User: The target is a bacterial hexapeptide-repeat transferase, or possibly one domain of it. The site is a surface of strands and loops, and the binder is an antibody Fv with heavy (HC) and light (LC) chains.

Target: MKKSVLTGPDNYFSLYDHCYTDTDKPIIIQGAYKLNNNGHDEMIIGEGSWIGTHCAIIGDVHIGKHCVVAANSVVTKDIPDYCVVAGAPAKIIKKYDFETKEWIRNK

Starting binder: VH: QVQLVQSGAEVKKPGASVKVSCKASGYTSTDYNIHWVRQAPGQRLEWMGWILIKSGIARYSQKFQDRVTITRDTSTTTAYMELSSLRSEDTAVYYCALPPASSSITALAIWGQGTMVTVSS VL: DIVMTQSPDSLAVSLGERATINCKSSQSLDYGGILSDFLAWYQQKPGQPPNLLIYWASTRASGVPDRFSGSGSGTDFTLTISSLQAEDVAVYYCHQNGGWPWTFGGGTKVEIK

A model of the two together, with the target as the first chain:
């Protein structure tokens, strides 16, 4: 079982508690991922994703590529590619629109 | 309609603890969070922390980490905030609040009526 | 902590006139245009809890009159009351909820001149 953490290019921020983001390397997080039982064997954070400070990514969560997790968020469910999420529980607040090249509010 | 009703005012001595309750009604699921925010007289609002009702996971502002405990009871739809080792500076109105139901909005739209906690010798 | 600085501390405005309240964050809330949406404005009247006016910097909450508008991004944000009404006498707070911890401005008291 393995987990990967990837960060967005050109940005730096710190990971506290159960979260960490590195622009160049995946992070594998063990020990907490089974709490949600999302149907995976591991926690994965996709390439280019950016995790804010003091987030909790808990359980067998797959976070897609190029996501943004706002600070102080708790992620317990899978997140599709190119999403901004926030809150506890974290909810999708924006999705990237490839036609307009903009982040569009989700609702 | 979601409503938050808090427990009544408290008068405490320094060194004691206080536990404020916040009962939520009108929610149809347990998949939400409750935040605690206080306001000393004439001062700005101060965020203390939150709890995810479904899991019981709580997070605290660093300022309060050592003295605050936030809990919940899902059977009564009630959240609790306990602040220990009270000081006169803890005299404030304590609010519970949450974002709108079924929404991606994270701003605090729904507020309890507030609980005045007075700490005096 | 992200410090939210409001100006002015108090503001006296004649009925029907425009009131403008500024809020400045000590750090950018605009991670490439993504996170400025975590700026909110609240109105608070004496003895009452705060009332959400604006979220996502510029979106009015349900039931909030059109005279309230929010603008700004990055570090500089503005709440405007286009035509002040008597019921708008209150203290107004900005709030960032995109960083950790969540922090509020010091407030701006709005009064009738």
């Amino acid at each position: 079982m393995k987990k990967s953490v990837l960060t967005g290019p050109d940005n730096y921020f710190s990971l506290y508690d159960h979260c960490y983001t590195d622009t160049d390397k995946p992070i594998i997080i063990q020990g907490a991922y089974k709490l949600n039982n999302n149907g995976h064997d591991e926690m994965i954070i996709g390439e280019g994703s950016w995790i804010g400070t003091h987030c909790a990514i808990i359980g067998d969560v797959h976070i897609g590529k190029h996501c943004v997790v706002a600070a102080n968020s708790v992620v317990t469910k899978d997140i599709p590619d190119y999403c901004v999420v926030a809150g506890a529980p974290a909810k999708i607040i924006k999705k990237y629109d490839f036609e307009t090249k903009e982040w569009i509010r989700n609702k | 309609q979601v409503q938050l009703v808090q427990s009544g005012a408290e008068v405490k001595k320094p060194g004691a603890s206080v536990k404020v309750s916040c009962k939520a009604s009108g929610y149809t699921s347990t998949d939400y969070n409750i935040h605690w925010v206080r306001q000393a007289p004439g001062q700005r609002l101060e965020w203390m922390g939150w709890i995810l009702i479904k899991s019981g996971i709580a997070r605290y502002s660093q300022k309060f980490q050592d003295r605050v405990t936030i809990t919940r009871d899902t059977s009564t739809t009630t959240a609790y905030m306990e602040l220990s080792s009270l000081r006169s500076e803890d005299t404030a109105v304590y609010y519970c609040a949450l974002p709108p139901a079924s929404s991606s909005i994270t701003a605090l739209a729904i507020w309890g009526q507030g609980t005045m906690v007075t700490v005096s010798s | 902590d992200i410090v939210m600085t409001q100006s002015p501390d108090s503001l006296a405005v004649s009925l029907g006139e425009r009131a403008t309240i500024n809020c400045k964050s000590s750090q950018s809330l605009d991670y490439g245009g993504i996170l400025s949406d975590f700026l909110a404005w609240y109105q608070q009247k004496p003895g009452q809890p705060p009332n959400l006016l604006i979220y996502w910097a510029s979106t009015r909450a349900s039931g909030v009159p059109d005279r309230f508008s929010g603008s700004g991004s990055g570090t500089d944000f503005t709440l405007t009351i286009s035509s002040l009404q008597a019921e708008d006498v209150a203290v107004y707070y900005c709030h960032q909820n995109g960083g950790w911890p969540w922090t509020f401005g010091g407030g701006t008291k709005v009064e009738i001149k």

How should I read the results?

Advisor: All structures and outcomes are computed, and none has been checked by experiment. Numbering is sequential along each chain.

User: The first round mutates HC L to Y at position 52, HC A to I at 101 and LC N to H at 97. What happens?

Advisor: The start has no reliable pose, hence no contacts to compare. The variant is a better predicted binder and becomes the current lead. HC Y52 rests against target V74, T76 and A88, while the other two make no consistent contact. The broad ring may help, though no mutation is tested alone.

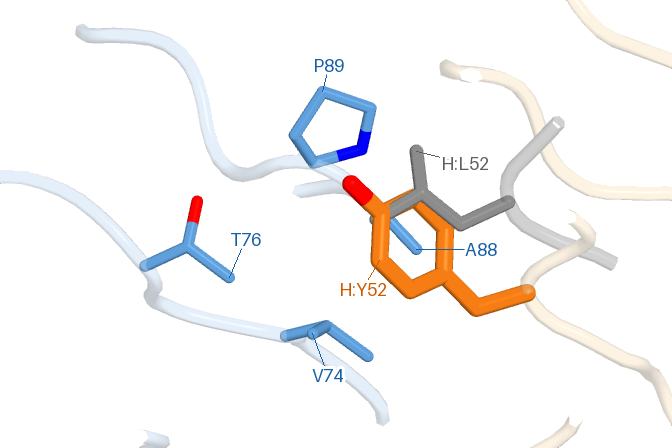
HC L to Y at 52 near target V74, T76, A88 and P89, with the old side chain gray, the new orange and the target blue. Each close-up shows one of several predicted models, with close polar atoms joined by dashes; the text counts only contacts that most of the models share.

User: What about HC D to N at 31?

Advisor: D31, in CDR-H1, lies against target P89. Predicted affinity falls, and the pose becomes uncertain. The negative charge may matter, though that contact doesn't explain why.

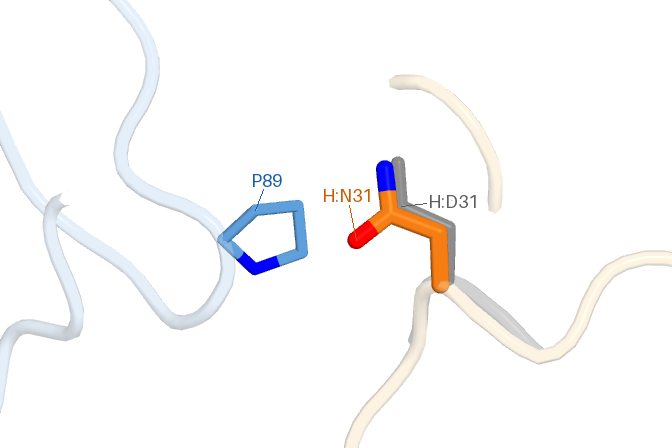
HC D to N at 31, with target P89.

User: And HC Y to A at 52, S to L at 103 and S to Y at 104?

Advisor: Y52 covers target V74, T76 and A88; S103 grazes target K91 and S104 leans on it. The predicted effect is strongly negative, with no dependable pose. Losing the ring or crowding CDR-H3 could be responsible.

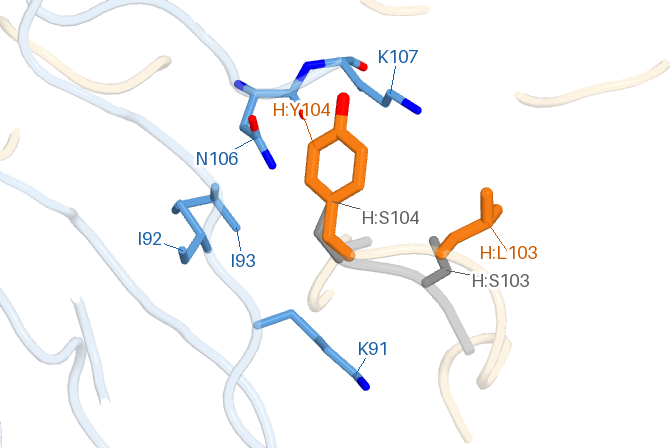
HC S to L at 103 and S to Y at 104, overlaid on the earlier pose near target K91 and I93.

User: How does LC D to M at 37 fare?

Advisor: D37 has no consistent target contact. Predicted affinity is essentially unchanged, so the current lead stays. M37 reaches target I93 and R105, but HC R59 loses H54 and HC T106 loses A86, perhaps offsetting the gain.

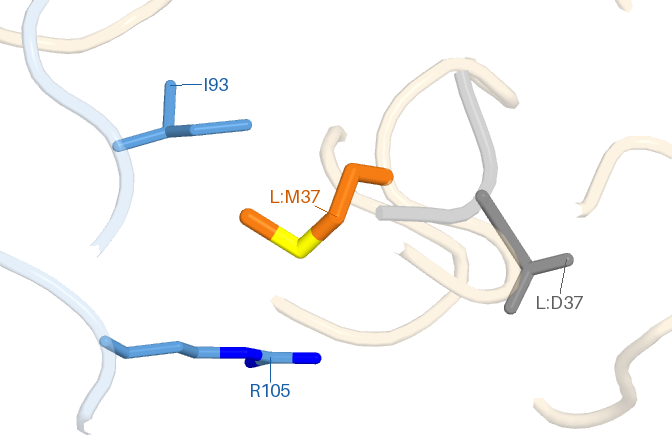
LC D to M at 37, with target I93 and R105.

User: LC Y to R at 31?

Advisor: Y31 also lacks a consistent contact. The variant is a much poorer predicted binder and cannot be placed reliably. Contacts offer no explanation; the ring might support the shape of CDR-L1.

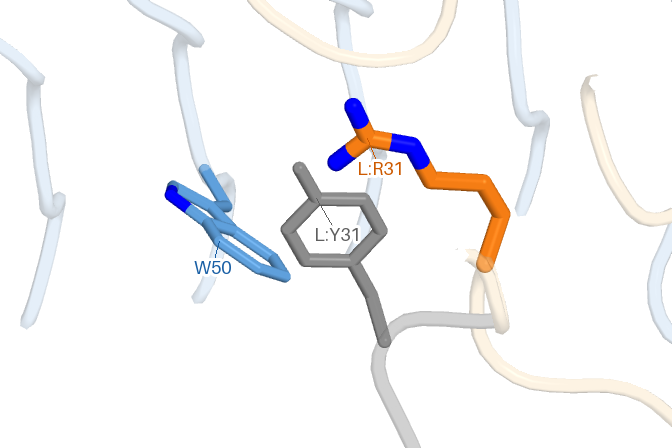
LC Y to R at 31, overlaid on the earlier pose near target W50.

User: Take HC Y to W at 32, LC G to P at 33 and LC F to R at 38.

Advisor: HC Y32 brushes target A88 and P89, LC G33 brushes K94, and LC F38 sits on A70, A86 and I93. Predicted affinity falls sharply, and no clear pose emerges. A charge on that nonpolar patch is plausibly costly, though the other mutations may contribute.

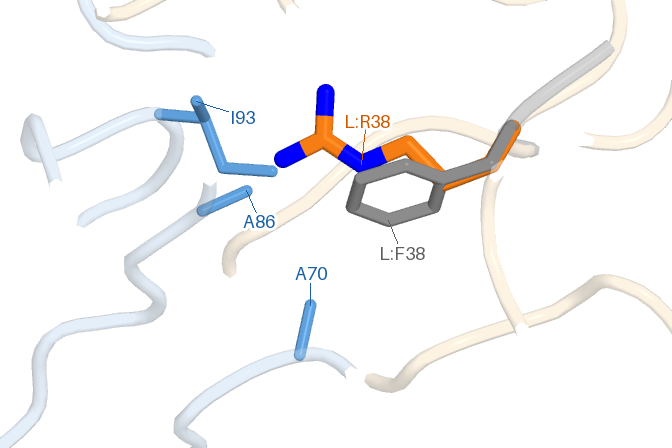
LC F to R at 38, overlaid on the earlier pose near target A70, A86 and I93.

User: What of HC Y to P at 52, HC S to P at 104 and LC S to L at 58?

Advisor: HC Y52 meets target V74, T76 and A88, HC S104 meets K91, and LC S58 just reaches R105. The predicted effect is heavily negative, leaving the placement unresolved. Prolines restrict the backbone and could distort either HC loop.

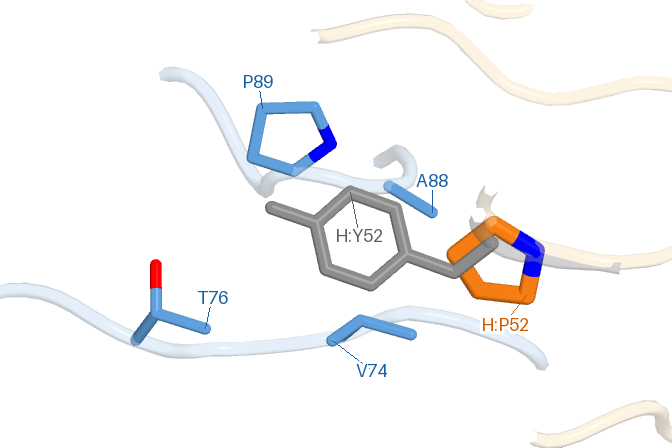
HC Y to P at 52, overlaid on the earlier pose near target V74, T76 and A88.

User: Next are HC W to Y at 50, HC R to Y at 59 and LC L to I at 35.

Advisor: HC W50 presses on target N72 and V74, HC R59 hydrogen-bonds to the H54 and C55 backbone, and LC L35 touches V68. This is a far poorer predicted binder, without a trustworthy pose. The substitutions may spoil a close fit, but their effects cannot be separated.

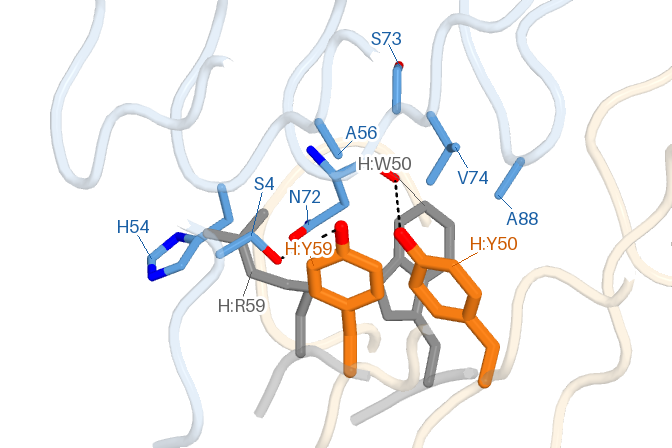
HC W to Y at 50 and R to Y at 59, with target H54, N72 and V74.

User: And HC S to R at 104, LC W to L at 56 and LC T to E at 59?

Advisor: HC S104 adjoins target K91, LC W56 lies on I93 and R105, and LC T59 hydrogen-bonds to R105. Predicted affinity falls steeply, and the pose is no longer credible. Arginine may repel K91, and leucine offers less surface than tryptophan.

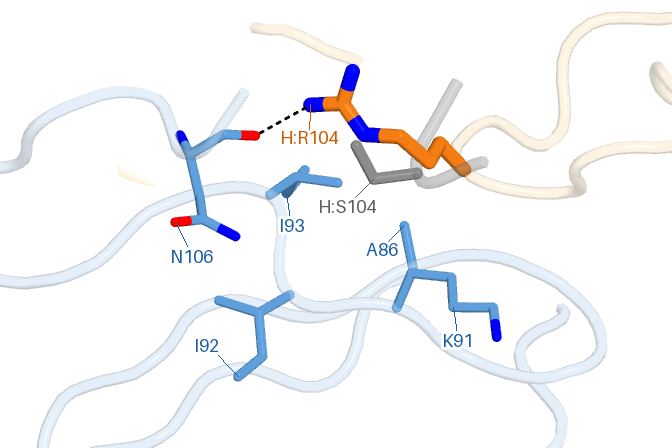
HC S to R at 104, with target K91, I93 and N106.

User: What does HC N to L at 33 do?

Advisor: N33 sits against target A88. The predicted effect is strongly positive, making this the current lead. L33 nestles among target V74, A88 and P89, a nonpolar patch that probably suits leucine better than a polar amide.

The pose shifts: HC D31 gains a salt bridge to target K77, HC H35 a hydrogen bond to the A88 backbone, and HC W50 contact with A56. Meanwhile HC D31 leaves P89, Y52 leaves V74 and T106 leaves A86.

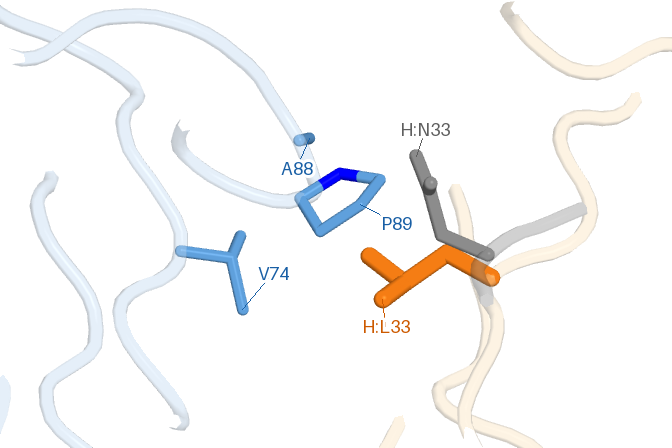
HC N to L at 33, with target V74, A88 and P89.

User: HC I to F at 57?

Advisor: I57 contacts target I58. Predicted affinity holds about level, and the mutation is not kept. F57 meets target Y12 instead, while HC W50 loses A56, apparently an even trade.

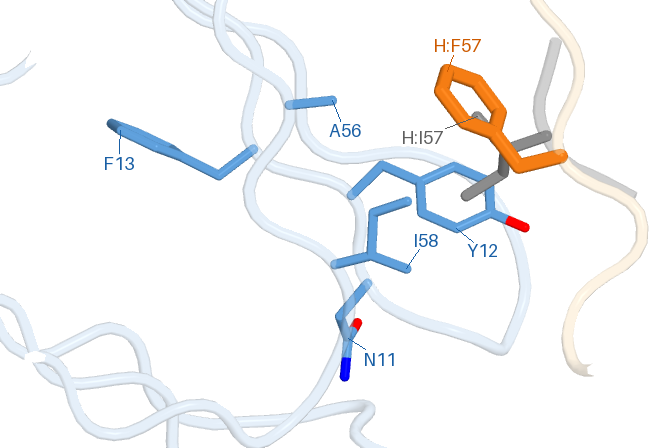
HC I to F at 57, with target Y12, A56 and I58.

User: How about LC G to D at 32, S to D at 36 and D to M at 37?

Advisor: Only S36 has a consistent contact, a hydrogen bond to target R105. The result is a better predicted binder, and the current lead takes all three. D36 forms salt bridges with target K94 and R105, D32 skims W50, and M37 has no lasting contact.

HC P99 gains target P89, LC I34 gains V84, and LC G98 hydrogen-bonds to N72, while HC R59 loses contact with H54. Charge pairing is a likely reason, since M37 alone was neutral earlier, but D36 is not isolated.

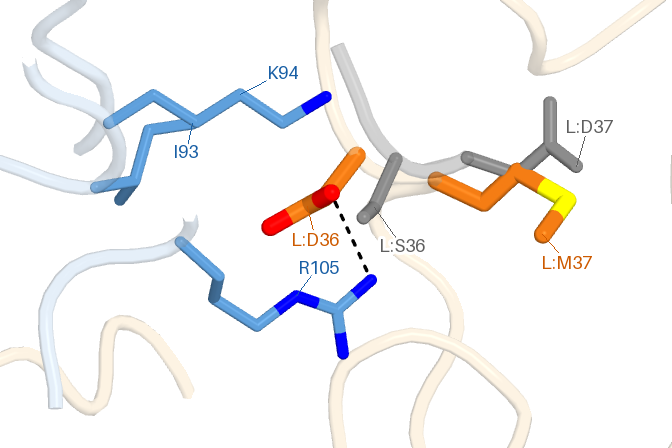
LC S to D at 36 and D to M at 37, with target I93, K94 and R105.

User: Consider HC D to S at 31, HC K to R at 54 and LC D to V at 36.

Advisor: HC D31 hydrogen-bonds to target T76 and pairs with K77, HC K54 rests on L35, and LC D36 pairs with K94 and R105. Predicted affinity falls. HC S31 only grazes target N37, HC R54 keeps L35, and LC V36 touches I93 and K94. Although LC F38 gains I93, the lost salt bridges probably outweigh the added packing.

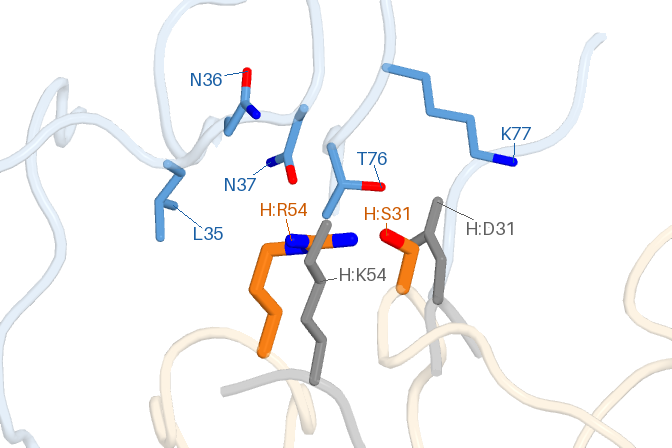
HC D to S at 31 and K to R at 54, with target L35, N37, T76 and K77.

User: LC W to L at 102?

Advisor: W102 scarcely reaches target A88. The predicted effect is negligible, so the current lead stands. L102 brushes target N72, whose hydrogen bond to the LC G98 backbone gives way to bonds with LC H97 and G99. The large ring seems dispensable.

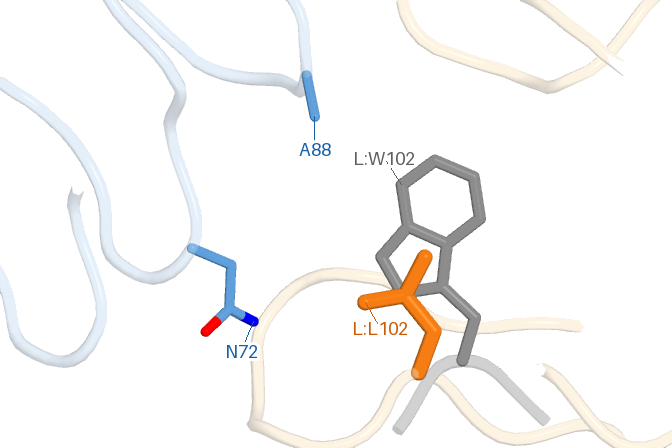
LC W to L at 102, with target N72 and A88.

User: And HC L to R at 33, S to A at 55 and R to Y at 59?

Advisor: L33 fits against target V74, A88 and P89, S55 touches D10, and R59 skims S14, H54, C55 and A56. Predicted affinity falls markedly. In a shifted pose, R33 keeps target A88 and hydrogen-bonds to the N72 backbone, A55 grazes L35 and I58, and Y59 lies on H54 and C55, bonding to the latter's backbone.

Despite some new contacts, the HC D31 salt bridge, H35 hydrogen bond and P99 contact disappear. Charge on the nonpolar patch is a plausible cause, though Y59 also appeared in an earlier losing variant.

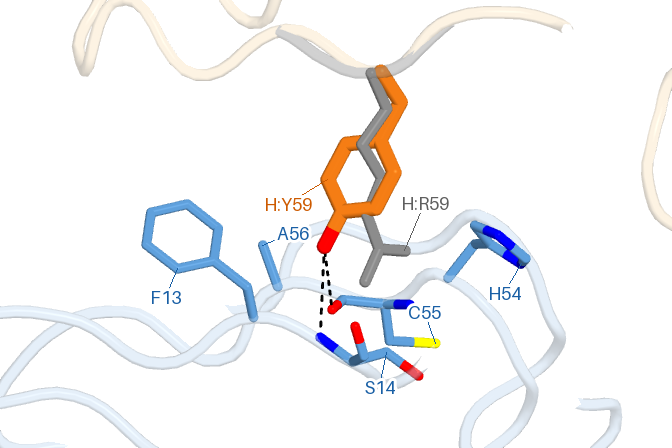
HC R to Y at 59, with target S14, H54, C55 and A56.

User: Which design is best overall?

Advisor: The one from round twelve, carrying HC L33, Y52 and I101 with LC D32, D36, M37 and H97. It is a far better predicted binder than the start, with moderate confidence in its interface.

Sequence: VH: QVQLVQSGAEVKKPGASVKVSCKASGYTSTDYLIHWVRQAPGQRLEWMGWIYIKSGIARYSQKFQDRVTITRDTSTTTAYMELSSLRSEDTAVYYCALPPISSSITALAIWGQGTMVTVSS VL: DIVMTQSPDSLAVSLGERATINCKSSQSLDYDGILDMFLAWYQQKPGQPPNLLIYWASTRASGVPDRFSGSGSGTDFTLTISSLQAEDVAVYYCHQHGGWPWTFGGGTKVEIK

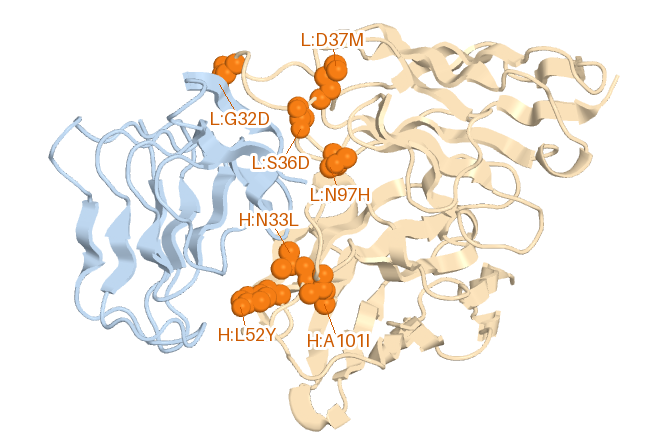
The final complex, with the target pale blue, the binder pale orange and mutated side chains as orange spheres.

User: So what does this target want?

Advisor: The predictions favor nonpolar packing flanked by acidic residues. The clearest evidence is for leucine at HC 33, against target V74, A88 and P89. Aspartates suit HC 31, facing target K77, and LC 36, facing K94 and R105.

With less certainty, they favor keeping aromatics: HC W50 on target V74, HC Y52 on L35, I58 and T76, LC F38 on A70 and A86, and LC W56 on I93 and R105. CDR-H3 hydrogen-bonds to target K91 through its backbone and seems to prefer a small serine at HC 104.

They disfavor removing those aspartates or putting arginine at LC 31 and, judging from combined mutations only, arginine on the nonpolar patches or proline at HC 52 and 104.